Designing a nanobody against a gp6-like connector protein

Our target is a phage gp6-like head-tail connector protein from Paenibacillus, possibly just one domain of it.

Target: MSNDQLEAVKGYLRIDFDDDDVIIDGFISAAKQYLINAGVPDQPDNELYKLVVNMMVSMFYENRNVADKDMKLPTVVMNFITQLSVRVV

Starting nanobody: QVQLVESGGGLVRTGGSLRLSCAASGSISGFSPMKWYRQAPGLQREWIATIIGEEHIRYASSVEGRFTGSRENEETVYLYLNNLEPEDTAVYYCEVYVFGEQRSYWGQGTQVTVSS

Modelled complex:
């Protein structure tokens, strides 16, 4: 996880303090791992991929007290995931 | 801890059909990706389908058009195998990625055997 990615996500969230950096790094990691398991490989130069990571981290950050089983991704995020997914043969 | 149980495998003739089921024990989110794989003897495991939700399903090109996935609820997915050929003979596995645990669970597999 690069410092450049953390700062980009913090910019997206409009966070200018460092207190939650460890939590945000964890959410970035979780978003990327989810995407791999949903069929979306790491694509750091793809703008739609970066947007999806930002959107997922934003949702996690705003809902960090929500139990895993009750968490839901918005339909628009699910649709972007489908667009980004690749077939593995 | 999540346990997965596949069922529905068996012996069928070429051109036949089967429905495989995968059921998870325990609570998982409905958007946790559930996937189907298969492994024939002596070959590497092959991805077949990823099922995120009722309308968010992707298939491997080798089975697209013949196999159909569905998700009944948060814990249960199906794989409908149609127009089966001997090359589809394999153990079929289900996998779930549980988001809050950031890990995958695998079932023990169900054997599908397609006779000539």

The structures are modelled, and every effect on binding is computed from how a structure predictor rates the interface, with nothing measured. Residues are numbered sequentially along each chain, not by an antibody scheme.

How does the starting design sit? The nanobody's CDR1 and CDR3 loops gather around the target helix bearing Ala30, Tyr34, Asn37 and Ala38, with CDR1 also reaching the target loop from Met71 to Leu73. CDR2 lies against the target's Ala38, Met78, Asn79 and Ser85, and framework Trp47 meets the target's Arg87. Each mutation is made in the template, the best nanobody so far.

What happens if we change tyrosine 97 to phenylalanine? Computed binding goes down. In CDR3, the tyrosine rests against the target's Gln33, Tyr34 and Asn37, whereas the mutant cannot be placed reliably. Only a hydroxyl is removed, so that group may suit these polar neighbours, although it shows no hydrogen bond.

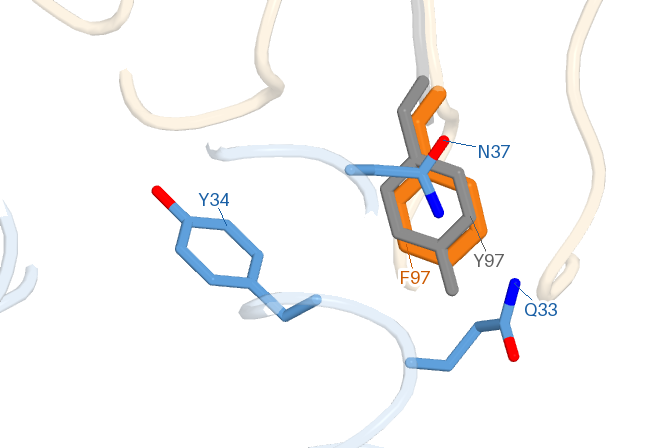
Tyrosine 97 to phenylalanine beside Gln33, Tyr34 and Asn37, with the old side chain gray, the new one orange and target residues blue. Only one of the repeated predictions is pictured each time, with dashes for its possible hydrogen bonds; the description keeps to bonds found in a majority of the models.

What about phenylalanine 31 to methionine, in CDR1? The modelled interaction gets stronger, and this becomes the template. Methionine keeps the ring's contacts with the target's Tyr34, Met71, Lys72 and Leu73 and adds Met59 and Phe60, though a backbone hydrogen bond to Tyr34 goes. A flexible nonpolar chain probably follows this greasy pocket better than a rigid ring.

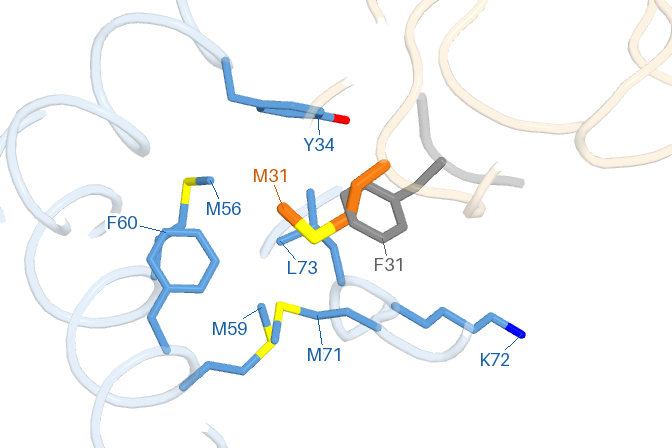
Phenylalanine 31 to methionine among the target's Tyr34, Met59, Phe60, Met71 and Leu73.

How does serine 29 to leucine fare in the same loop? It is predicted to weaken binding greatly. Serine touches the target's Lys69, while the leucine design finds no dependable pose. A branched, oily group may sit badly beside this charged stretch of the target.

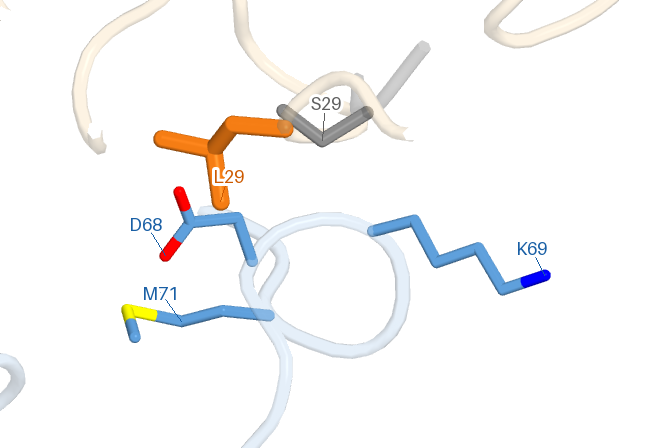
Serine 29 to leucine near the target's Asp68, Lys69 and Met71.

What does phenylalanine 99 to histidine do? Computed binding drops sharply. This CDR3 phenylalanine lies against the target's Ala30, Tyr34 and Phe60, and with histidine the binding mode becomes uncertain. A smaller, polar ring is probably a poor partner for that hydrophobic patch.

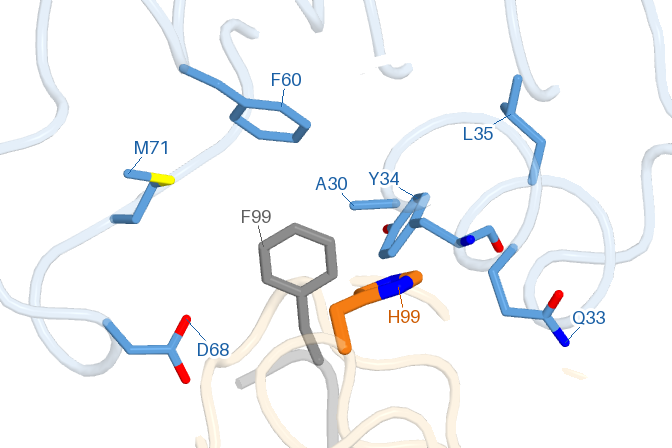
Phenylalanine 99 to histidine, overlaid on the earlier design's pose, near the target's Ala30, Tyr34 and Phe60.

Suppose we change tyrosine 97 to aspartate? The design is far inferior by the score. In this template the tyrosine touches the target's Gln33 and Asn37, but the mutant yields no trustworthy arrangement. Losing the ring while bringing a charge against a neutral surface is the likely cost.

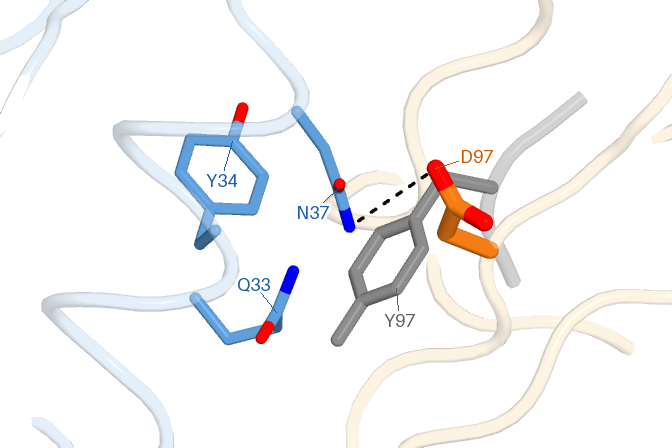
Tyrosine 97 to aspartate beside the target's Gln33, Tyr34 and Asn37.

And methionine 31 to lysine? This is predicted to destabilize the complex severely. Methionine nestles among the target's Tyr34, Met59, Phe60, Met71 and Leu73, and with lysine the model cannot settle on a pose. Both chains are long and flexible, so the trouble is presumably burying a positive charge.

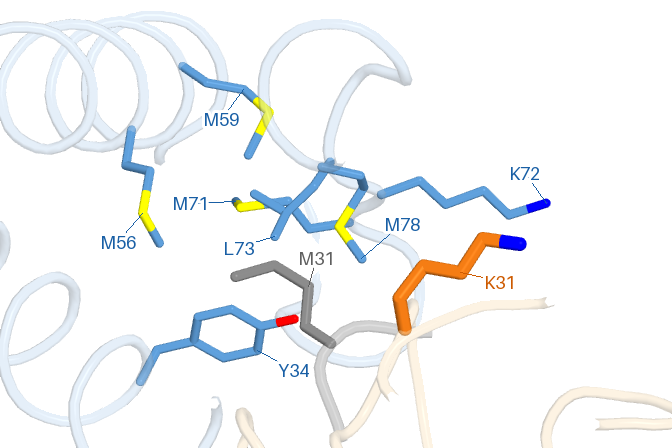
Methionine 31 to lysine among the target's Tyr34, Met59, Met71 and Leu73.

Where does phenylalanine 99 to tryptophan take us? The modelled interaction gets much weaker. Tryptophan keeps the target's Tyr34 and Phe60 and reaches Asp68 and Met71, but leaves Ala30. The nanobody's Met31 gains a backbone hydrogen bond to the target's Tyr34 yet loses Phe60, suggesting that the larger ring crowds their shared pocket.

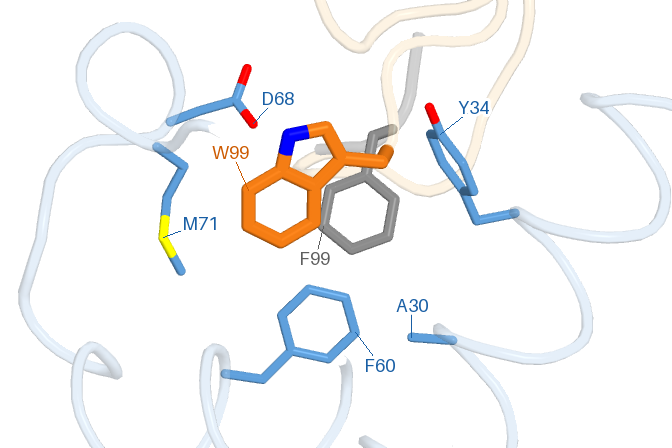
Phenylalanine 99 to tryptophan with the target's Ala30, Tyr34, Phe60, Asp68 and Met71.

What follows from glutamine 102 to glutamate, further along CDR3? Computed binding falls. Either side chain only grazes the target's Ala30. Elsewhere, the nanobody's Met31 and Trp47 gain contacts, but its Phe99 comes away from the target's Ala30 and Tyr34, so the new charge may act indirectly by shifting the loop.

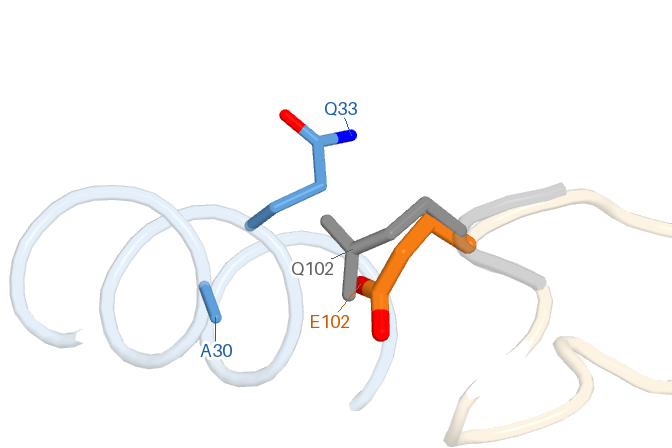
Glutamine 102 to glutamate near the target's Ala30 and Gln33.

Back in CDR1, what of proline 33 to isoleucine? It is predicted to strengthen binding, and we carry it forward. Both residues touch the target's Tyr34, Asn37 and Ala38. The nanobody's Tyr97 shifts from the target's Gln33 to Tyr34, while its Thr50 and Ile52 lose the target's Ala38. Isoleucine may fill the space more snugly, but the contacts alone do not explain the gain.

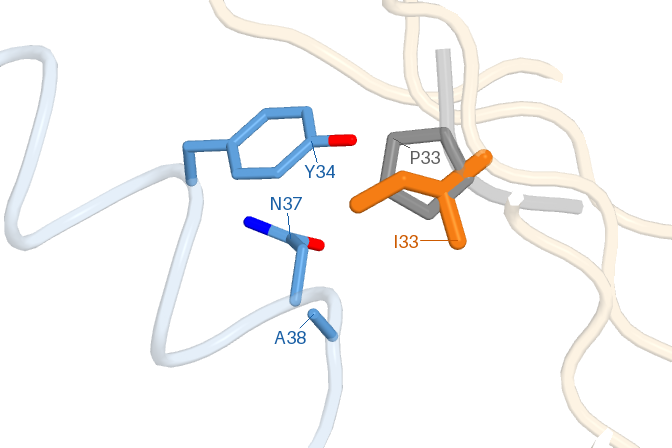
Proline 33 to isoleucine against the target's Tyr34, Asn37 and Ala38.

How does the complex respond to glycine 53 to alanine, in CDR2? Computed binding stays about level, so the template stands. Both residues just brush the target's Met78. A few neighbouring contacts change, including a new hydrogen bond from the nanobody's Lys35 to the target's Asn37, but the methyl seems tolerated without being useful.

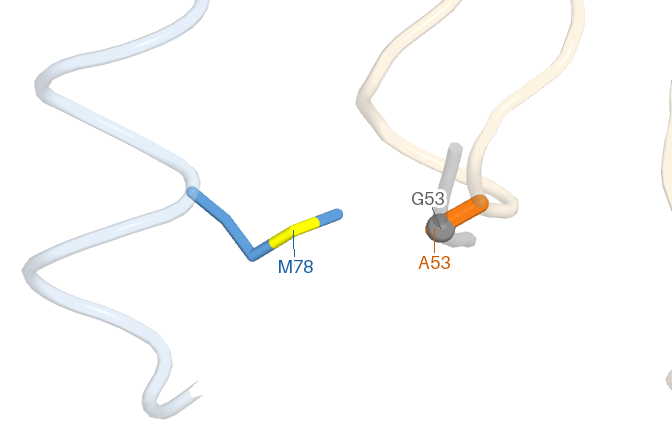
Glycine 53 to alanine beside the target's Met78.

What would you expect from lysine 35 to arginine? The design is inferior by the score. This CDR1 lysine hydrogen bonds to the backbone of the target's Asn37, and arginine keeps that bond and adds another to the same residue. The nanobody's Glu64 even gains a salt bridge to the target's Arg87, though its Ile52 loses the target's Ile81. The bulkier group may tilt the interface, but these contacts give no clear reason for the decline.

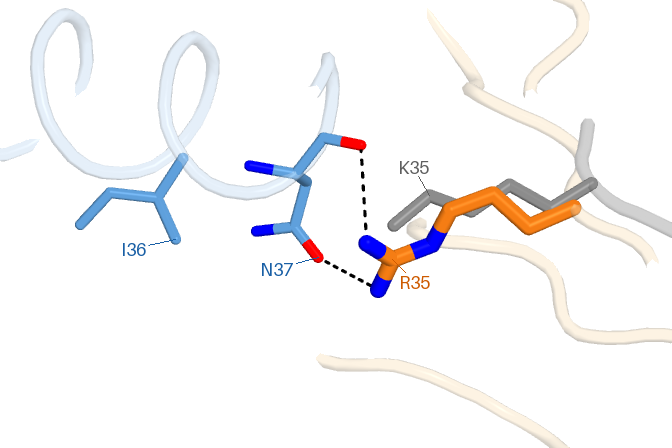
Lysine 35 to arginine beside the target's Ile36 and Asn37.

What about arginine 58 to histidine, in CDR2? The modelled interaction is essentially unchanged, and arginine stays. It only skims the target's Thr82, Ser85 and Val86, whereas histidine rests on Thr82 and hydrogen bonds to Ser85. Meanwhile the nanobody's Ile52 trades the target's Ile81 for Ala38. A new hydrogen bond does not guarantee a predicted gain.

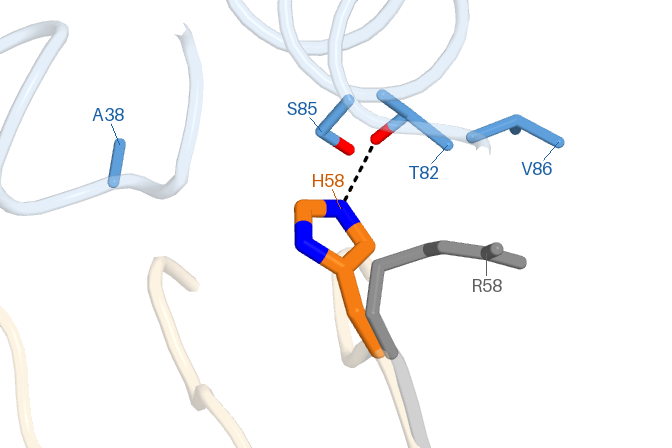
Arginine 58 to histidine with the target's Ala38, Thr82, Ser85 and Val86.

How does tyrosine 97 to asparagine compare? It is predicted to weaken binding. Tyrosine now spans the target's Tyr34 and Asn37, while asparagine reaches only Asn37. A new hydrogen bond from the nanobody's Ser29 to the backbone of the target's Asp68 apparently cannot repay the lost ring contact.

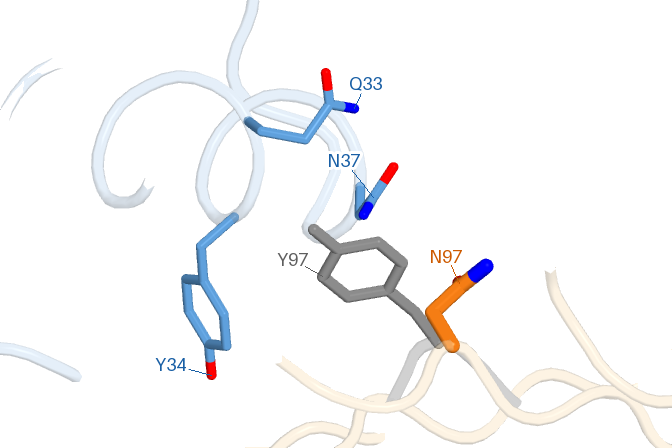
Tyrosine 97 to asparagine beside the target's Gln33, Tyr34 and Asn37.

And if we change serine 29 to histidine? Computed binding hardly moves, and we keep serine. Histidine gives up the target's Lys69 for a glancing contact with Asp70. Since histidine is tolerated where leucine, in an earlier template, is not, polarity or shape may matter more here than size.

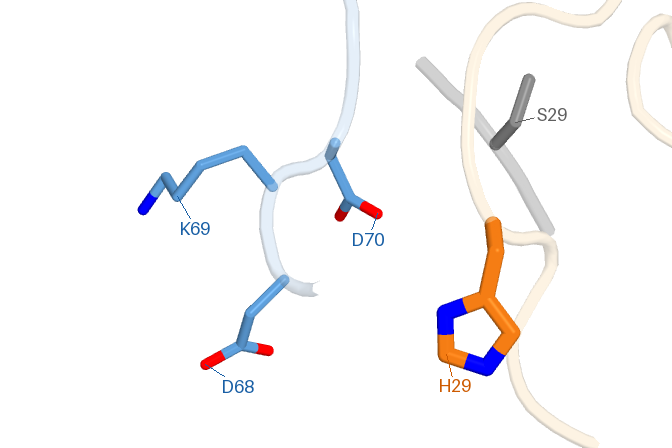
Serine 29 to histidine near the target's Asp68, Lys69 and Asp70.

What does tyrosine 97 to serine give? The modelled interaction gets weaker. Like asparagine, serine holds the target's Asn37 but loses Tyr34, and the nanobody's Ser29 again bonds to the backbone of the target's Asp68. A hydroxyl without the ring does not suffice, nor does the ring alone, which suggests that this position uses both.

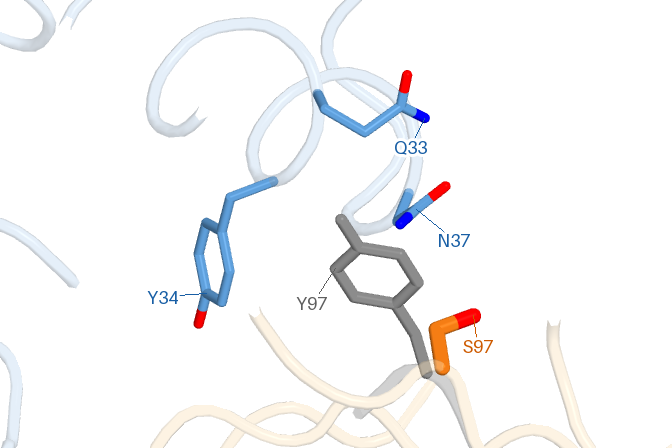
Tyrosine 97 to serine beside the target's Gln33, Tyr34 and Asn37.

What happens with arginine 58 to tyrosine? Computed binding goes up, and this becomes the template. In place of arginine's light contacts, tyrosine lies against the target's Ala38, Thr82, Ser85 and Arg87 and hydrogen bonds to the Ala38 backbone. The nanobody's Trp47 and His56 also gain contact with the target's Arg87 and Asn79, respectively. Tyrosine seems long enough to bridge two parts of the target, which histidine does not do.

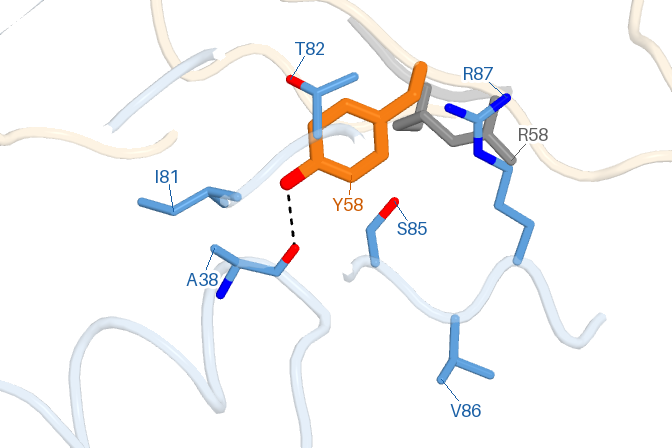
Arginine 58 to tyrosine among the target's Ala38, Thr82, Ser85 and Arg87.

This design is the best overall, combining phenylalanine 31 to methionine, proline 33 to isoleucine and arginine 58 to tyrosine. It is far superior to the start by the score, and its interface is predicted with confidence.

Final nanobody: QVQLVESGGGLVRTGGSLRLSCAASGSISGMSIMKWYRQAPGLQREWIATIIGEEHIYYASSVEGRFTGSRENEETVYLYLNNLEPEDTAVYYCEVYVFGEQRSYWGQGTQVTVSS

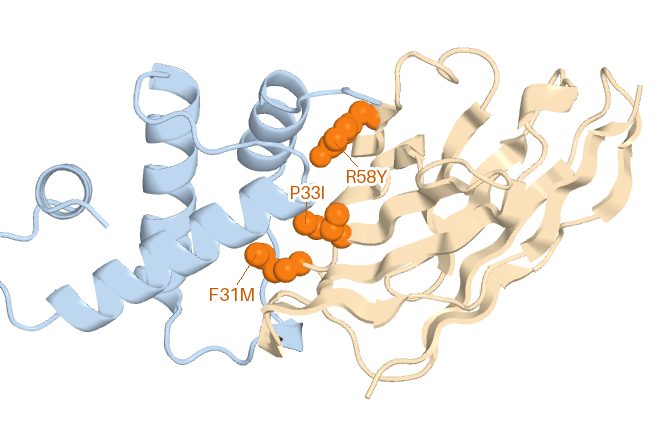
The final complex, with the target pale blue, the nanobody pale orange and the side chains that differ from the start as orange spheres.

So what does this target want? The predictions favor a closely fitted hydrophobic core around its Tyr34: flexible, uncharged methionine at nanobody position 31, isoleucine at 33 and phenylalanine at 99. Beside that core, they favor tyrosine at 97 across the target's Tyr34 and Asn37, lysine at 35 for the Asn37 backbone, and tyrosine at 58 linking the Ala38 backbone to the stretch from Thr82 to Arg87. The nanobody's Trp47, Ile52 and His56 complete the interface, though their preferences are untested.

Nanobody position 53 tolerates alanine, and 29 tolerates histidine but not leucine. The predictions argue against lysine at 31, negative charge at 97 or 102, a polar or larger ring at 99, arginine at 35, and stripping either the ring or the hydroxyl from Tyr97.